# Changing the interface of a minibinder for MraZ

The target is the transcriptional regulator MraZ from Anaeromyxobacter.

Target sequence: MFFGTFNHAIDAKGRTSLPVKFRESLAAAGEPRIVLMQYPHWRAVQALPQSVWNELVKKVMDASPLDARTQRSVLKFVSSAHEVDLDANGRVLVPPALREWAGLQKDVVWVGMGRTIHLYDKAAYETQVAEEIPSDQVVDFFGKV

Starting binder sequence: MTEEERRRRIYDRLKRVIDEVGLSEEDEDVAYLLLTFIMFGILDGEADEDERVAQFREFLERRKRARQ

Backbone model:
Amino acid sequence: MFFGTFNHAIDAKGRTSLPVKFRESLAAAGEPRIVLMQYPHWRAVQALPQSVWNELVKKVMDASPLDARTQRSVLKFVSSAHEVDLDANGRVLVPPALREWAGLQKDVVWVGMGRTIHLYDKAAYETQVAEEIPSDQVVDFFGKV
Amino acid sequence: MTEEERRRRIYDRLKRVIDEVGLSEEDEDVAYLLLTFIMFGILDGEADEDERVAQFREFLERRKRARQ
Repeated sequence: MFFGTFNHAIDAKGRTSLPVKFRESLAAAGEPRIVLMQYPHWRAVQALPQSVWNELVKKVMDASPLDARTQRSVLKFVSSAHEVDLDANGRVLVPPALREWAGLQKDVVWVGMGRTIHLYDKAAYETQVAEEIPSDQVVDFFGKV
Repeated sequence: MTEEERRRRIYDRLKRVIDEVGLSEEDEDVAYLLLTFIMFGILDGEADEDERVAQFREFLERRKRARQ
């Protein structure tokens, strides 16, 4: 499980450190790899432990047959997933396509979402939070209220 | 309508289907992953939105019934 909000930086090559708390959670679960993909609601990168990704993909594929067009879309996005390793310093390389999608500049924010993690451009994160959360509520900003 | 507004509208429409069907926590995780795949298929212009939303709802309702 991943919780908390952590300000980090991404360098010009696309390397950024995964927060220490998240690295500890991955290590405790025996998870050497994460999967990166586009997050559809906001311009962000979604990160999942490889075991969570495999579980969810298996469940989608094991359900009753989807129609041919839906199956094509699923296969296209499954085949485009970015499996990444942490380097010796606990950094991940965010692929250029995902950096472009999320608009990652220099200052980034890692956000724990329970089973998944999000990575935002910091300026974009601050704008989305200010626009979406009513001042008197705490909401799961990432799809659950 | 901007591209960002269209994207958020499509997401909200698919999310509303999830909320209306009323799934278990485990099935919601599956639904949100499938939402991602379907949404980007719509945005890429490969599929008709209304057809995909209807198919998404039918898939989720079948999954809910299979769990009962």

All structures and outcomes described here are computational predictions, not measurements.

1. Predicted affinity following E4Y, with the starting design as parent, decreases. In the parent, E4 on the binder's first helix forms a salt bridge with target R43. Tyrosine removes the charge and adds a bulky ring, either of which could be responsible; the mutant cannot be placed reliably enough to tell.

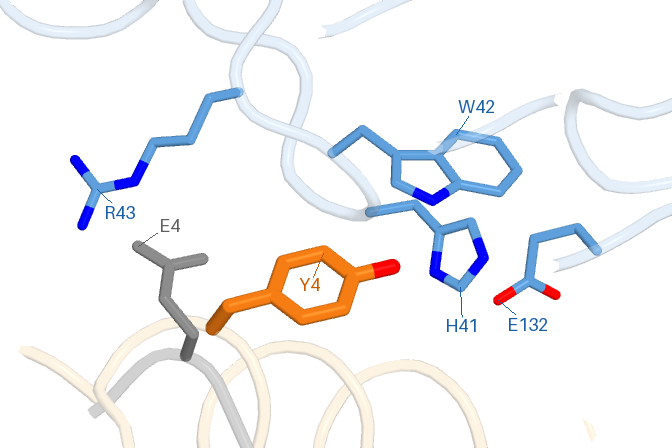
E4Y laid onto the parent's pose near target H41, W42 and R43, with the old side chain gray, the new one orange and target residues blue. Dashes in these pictures mark polar contacts in a single prediction; the text counts only contacts that most of the models share.

2. All told, the F40G/R52M mutant is predicted to bind about as well as the parent. Glycine in the second helix gives up the ring's contacts with target Q38, P40, F77 and W101. Methionine in the third helix still touches target T70, losing a hydrogen bond but also removing a positive charge near target R69. Losses and gains may cancel, and the parent is kept.

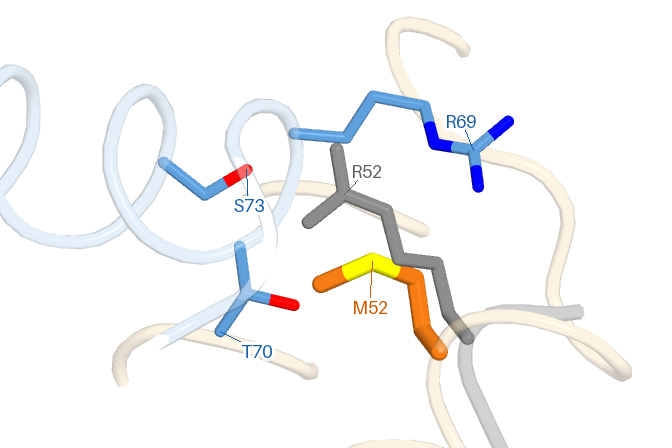
R52M beside target R69, T70 and S73.

3. With K15S/F40A, the binder is expected to grip the target less well. Binder K15, in the first helix, only grazes target K144, whereas binder F40 lies against target P40, F77 and their neighbors. The mutant has no dependable pose. Losing the ring is a tempting explanation, but mutant 2 tolerates that loss, so K15S may contribute.

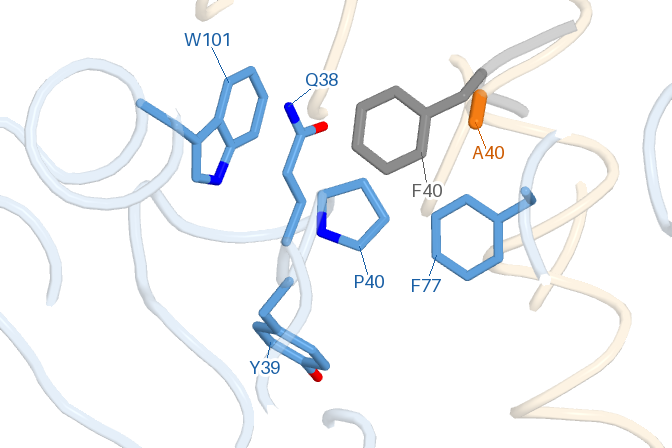
F40A among target Q38, Y39, P40, F77 and W101.

4. Computed affinity after L33G is greatly reduced. Binder L33, in the second helix, rests on a hydrophobic patch formed by target M37, L56 and V57, and without it no clear binding arrangement emerges. Glycine probably leaves this patch uncovered, and its flexibility may also weaken the helix.

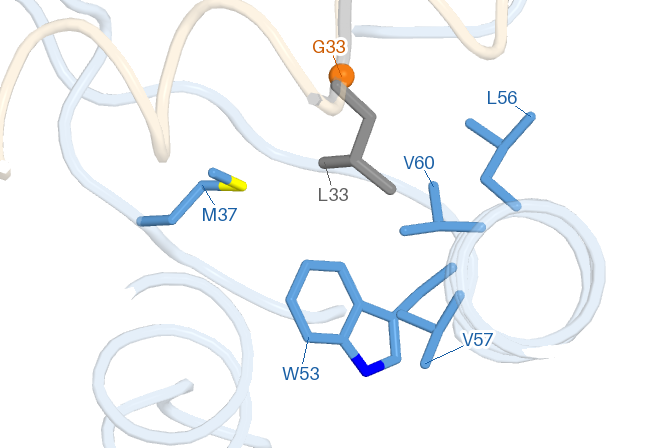
L33G laid onto the parent's pose, with target M37, W53, L56, V57 and V60.

5. In the case of Y32W/D44I, predicted binding suffers badly. Both changes lie in the second helix, where Y32 brushes target K144 and D44 pairs with target K76. Isoleucine cannot make that salt bridge, and tryptophan may be hard to accommodate, but the mutant's position is uncertain and the effects cannot be separated.

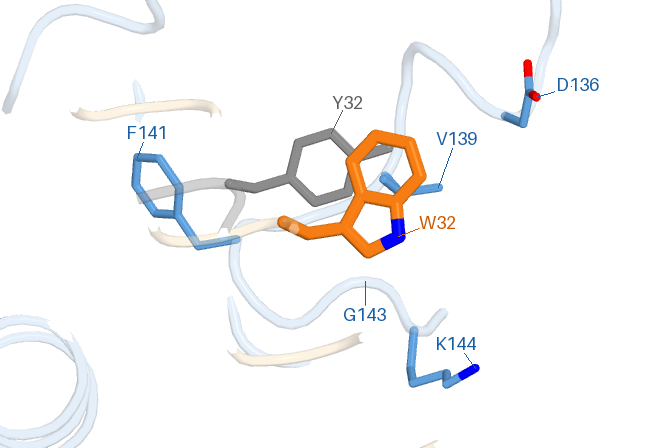
Y32W near target V139, F141 and K144.

6. The model estimates that R52Q/F59W boosts binding. In the third helix, glutamine keeps the hydrogen bond to target T70 without placing a like charge beside target R69. Tryptophan preserves the packing against target A63 and L66 and adds a hydrogen bond to the backbone of target S64, which a phenylalanine ring cannot donate. Either change could help, and this mutant becomes the parent.

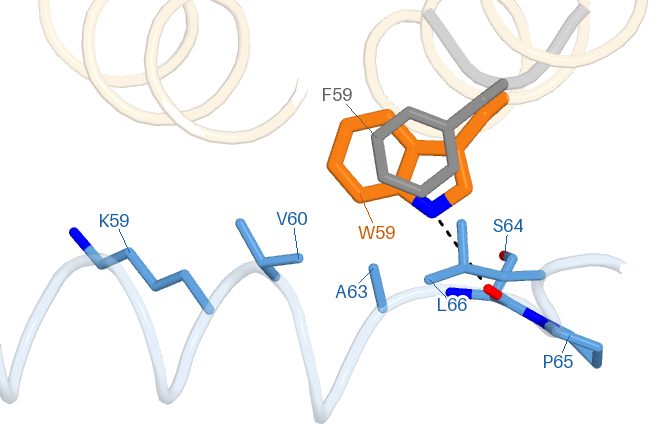
F59W beside target A63, S64, P65 and L66.

7. Relative to the new parent, predicted affinity following E4M/Y32H/L33Y decreases sharply, and no trustworthy pose is found. Methionine forfeits the salt bridge to target R43, while histidine replaces a residue that hardly reaches target K144. Tyrosine brings a hydroxyl to the position facing target L56 and V57, where burying it may be costly.

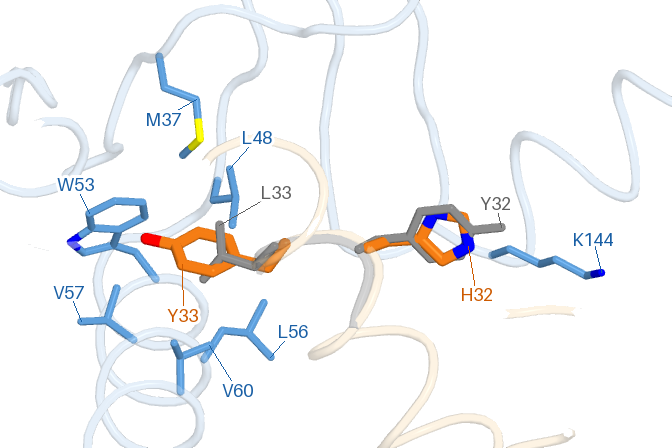
L33Y and Y32H laid onto the parent's pose, with target W53, L56, V57 and K144.

8. Overall, the V30S/L35R/F37D mutant is modelled to bind more weakly. In the parent's second helix, V30 meets target K59 and V60, L35 skims target P40, and F37 nestles among target W53, V60, V74, F77 and V78. The mutant sits differently: S30 hydrogen-bonds to target H41, R35 engages target D67 and T70, and D37 lies by target D140 and F141. The cost of burying aspartate in a hydrophobic pocket plausibly drives the move.

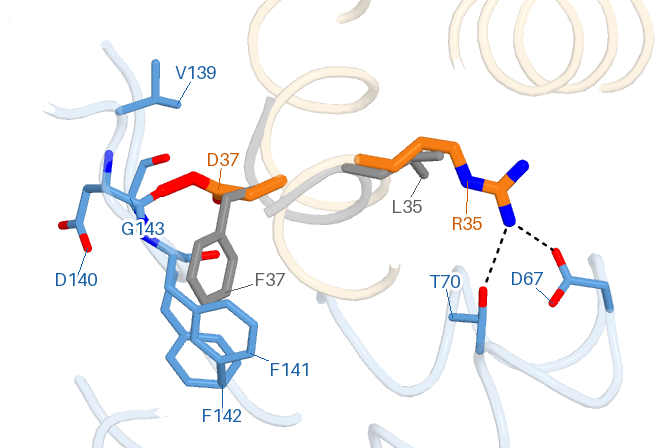
F37D and L35R, with the parent laid onto the new pose near target D67, T70, D140 and F141.

9. With R7K/Y11Q/E46D, the binder's predicted grip is far worse. In the parent's first helix, R7 hydrogen-bonds to the backbone of target P40 and H41, and Y11 covers the same residues; E46, in a binder loop, pairs with target K76. The mutant's contacts are unresolved. Since all charges are conserved, side-chain shape, reach or hydrogen bonding probably matters here.

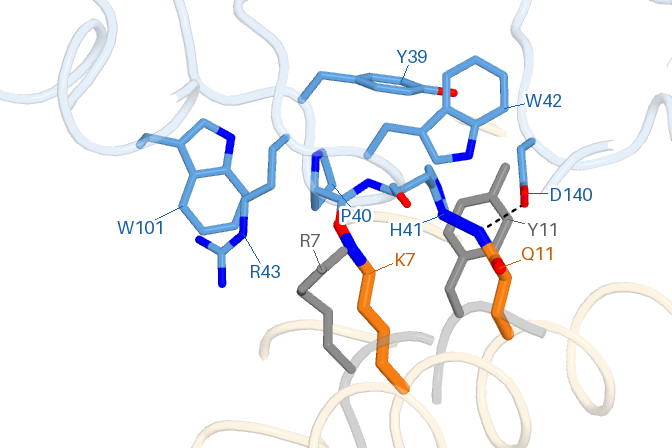
R7K and Y11Q near target P40, H41, R43 and W101.

10. Modelled affinity after E26A/E28V is reduced. Alanine, early in the second helix, gives up the salt bridge to target K59, although it also removes a like charge near target E55. Binder V28 and Y32 gain contact with target F142, but binder D44 loses its bridge to target K76. The new packing apparently does not repay the lost charge pairs.

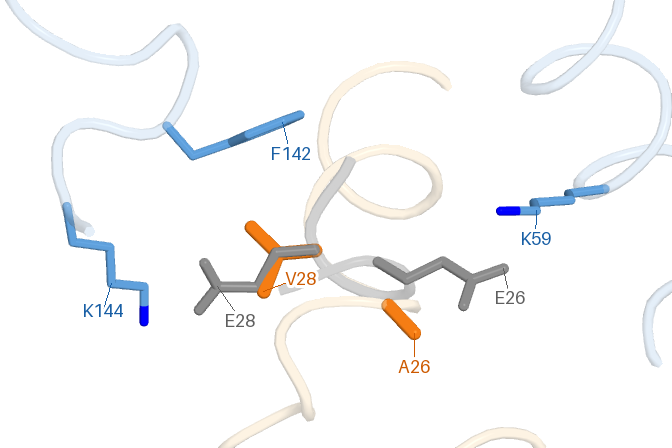
E26A and E28V with target K59, F142 and K144.

11. As for L33F, predicted binding improves. Leucine contacts target L56 and V57; phenylalanine keeps these and also reaches target W53 and V60. Taken with L33G, this single change suggests that the patch rewards fuller hydrophobic coverage. The gain comes despite the loss of the bridge between binder E4 and target R43, and L33F is carried forward.

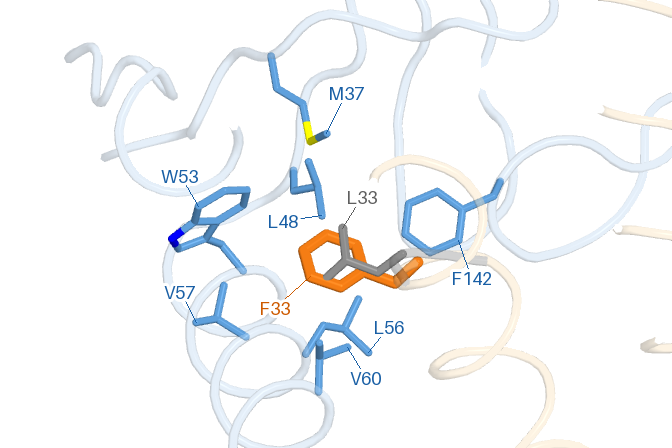
L33F among target M37, W53, L56, V57 and V60.

12. By the model's estimate, R8Q/D29E/E58A strengthens binding. In the first helix, Q8 trades a salt bridge with target E132 for hydrogen bonding to target H41. In the second, the longer E29 keeps the bridge to target R115 and adds packing against it and target L56, though it nears the like charge of target E55. Binder position 58 makes no stable contact either way. The credit cannot be divided, and all three changes enter the parent.

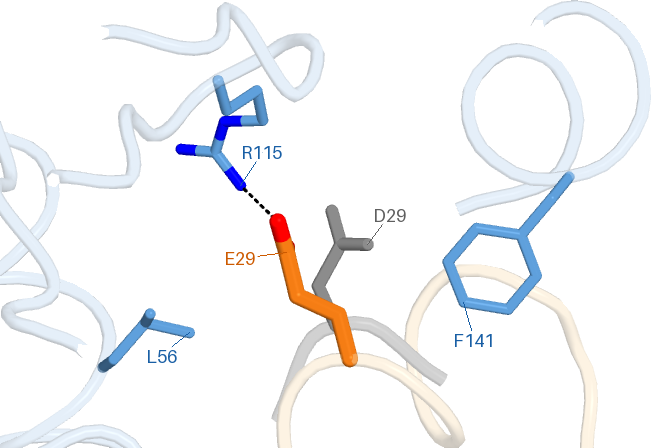
D29E beside target L56, R115 and F141.

13. Expected affinity following E29I/L35V/F37Y/Q52N falls far below the parent's, and the complex becomes ill defined. Isoleucine cannot pair with target R115, and tyrosine adds a polar group where binder F37 meets target M37, V74 and F77. The shorter asparagine may miss target T70, while binder L35 has little contact to lose. Several penalties may be adding up.

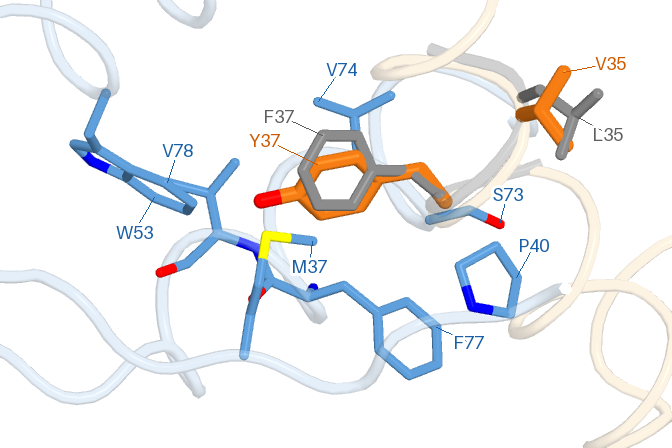
F37Y and L35V laid onto the parent's pose, with target M37, P40, V74 and F77.

14. All told, the E4Q/I38L/E46D/A47L mutant is predicted to bind more strongly. Binder Q4 exchanges the bridge to target R43 for a hydrogen bond to the backbone of target H41 and packing against target W42. Binder L38 largely withdraws from target T70. In the loop, D46 retains the bridge to target K76 and adds a backbone hydrogen bond with target R69, while L47 covers target R69, T70 and S73, a surface alanine leaves unused. These additions may explain the gain, though no change is isolated, and the mutant becomes the parent.

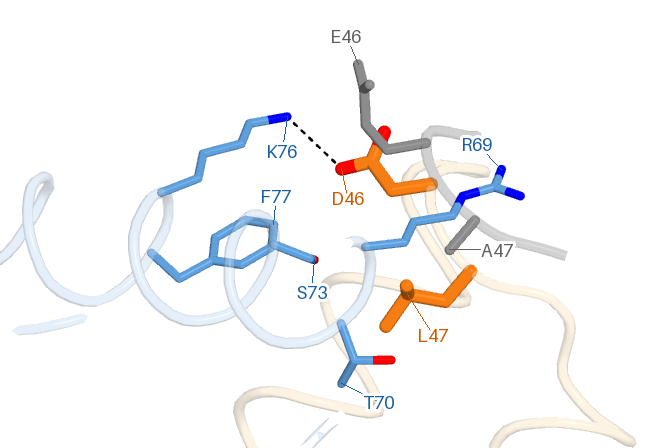
E46D and A47L beside target R69, T70, S73 and K76.

15. With T36N, the binder is expected to grip the target about the same. Threonine and asparagine at this second-helix position both lie against target Y39 and P40, so either small polar residue seems to serve. A new hydrogen bond from binder R62 to the backbone of target P65 brings no evident benefit, and the parent stays.

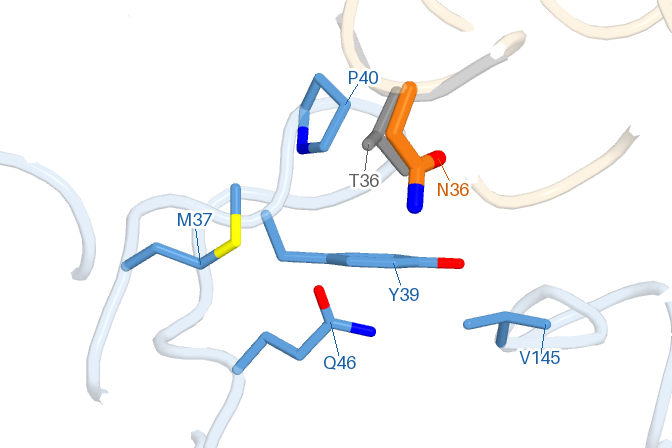
T36N near target M37, Y39, P40 and Q46.

16. Computed affinity after T36N/R63L is essentially unchanged. Binder N36 again preserves threonine's contacts. Position 63, in the binder's third helix, only skirts target A63 as either arginine or leucine, which may be why its chemistry matters little. Neither change is kept.

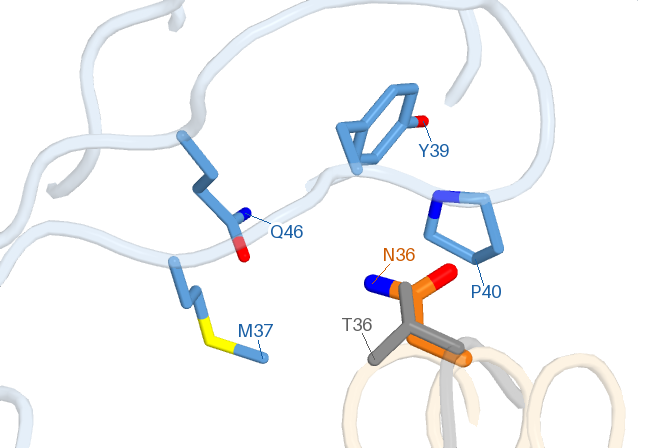
T36N from the double mutant, with target M37, Y39, P40 and Q46.

17. In the case of K15M, predicted binding suffers. Neither lysine nor methionine at this first-helix position touches the target consistently, and the only contact difference is added packing between binder E29 and target R115. The contacts do not explain the result.

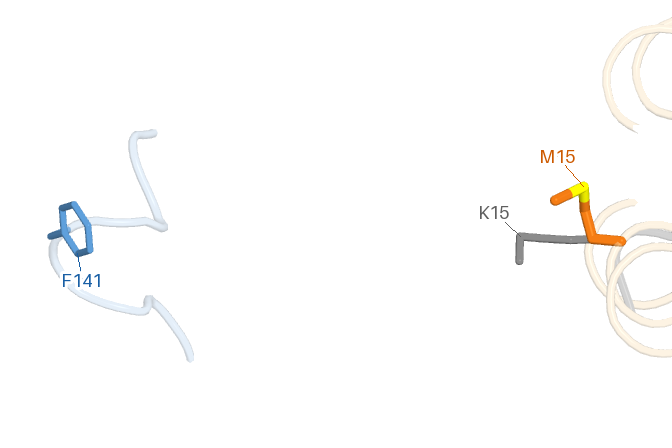
K15M with target F141.

18. The model estimates that E28P/E29N/F33Y/R62N greatly diminishes binding. Binder N29 abandons target R115 for D140 and F141, while binder Y33 leaves target W53 and V57 and hydrogen-bonds to target Q46. Binder positions 28 and 62 lose only marginal contacts, though proline may disturb the second helix. Salt bridges to target R43 and K59 also vanish. Tyrosine at binder position 33 is suspect, as in mutant 7, but is never tested alone.

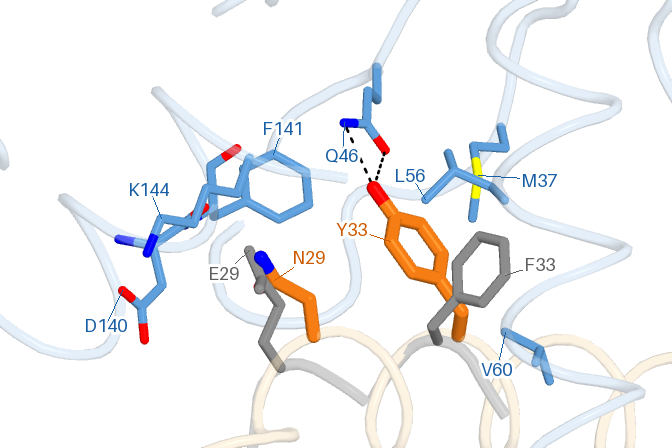
F33Y and E29N, with the parent laid onto the new pose near target M37, Q46, L56, D140 and F141.

The best design is mutant 14, which carries E4Q/R8Q/D29E/L33F/I38L/E46D/A47L/R52Q/E58A/F59W relative to the start. Its interface is modelled with confidence, and its predicted binding is far stronger than the starting design's.

Final binder sequence: MTEQERRQRIYDRLKRVIDEVGLSEEDEEVAYFLLTFLMFGILDGDLDEDEQVAQFRAWLERRKRARQ

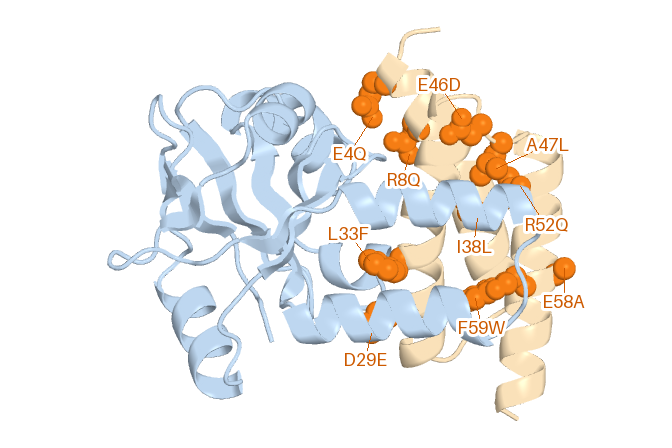
The final complex, with the target pale blue, the binder pale orange and side chains that differ from the start as orange spheres.

For this target, the predictions favor a binder whose second helix presents a hydrophobic face, with F33 against target W53, L56 and V57, and F37 among target M37, V74, F77 and V78. Phenylalanine at position 33 is the only gain traced to a single change. Around this core they favor acidic side chains opposite basic ones: binder E26 with target K59, binder E29 with target R115, and binder D44 and D46 with target K76.

On the flanks, where the evidence comes from combined changes, the favored binder offers hydrogen bonds from Q4, R7 and Q8, and packing from Y11, to the target loop around H41. It also places L47 and a neutral Q52 near target R69 and T70, and the large ring of W59 against target A63 and L66.

The predictions argue against glycine at binder position 33 and, less directly, against hydroxyl-bearing rings at 33 or 37, a charge at 37, and removal of the acids at 26, 29 or 44. They also disfavor tyrosine at binder position 4 and favor keeping binder K15, although its contacts offer no reason why.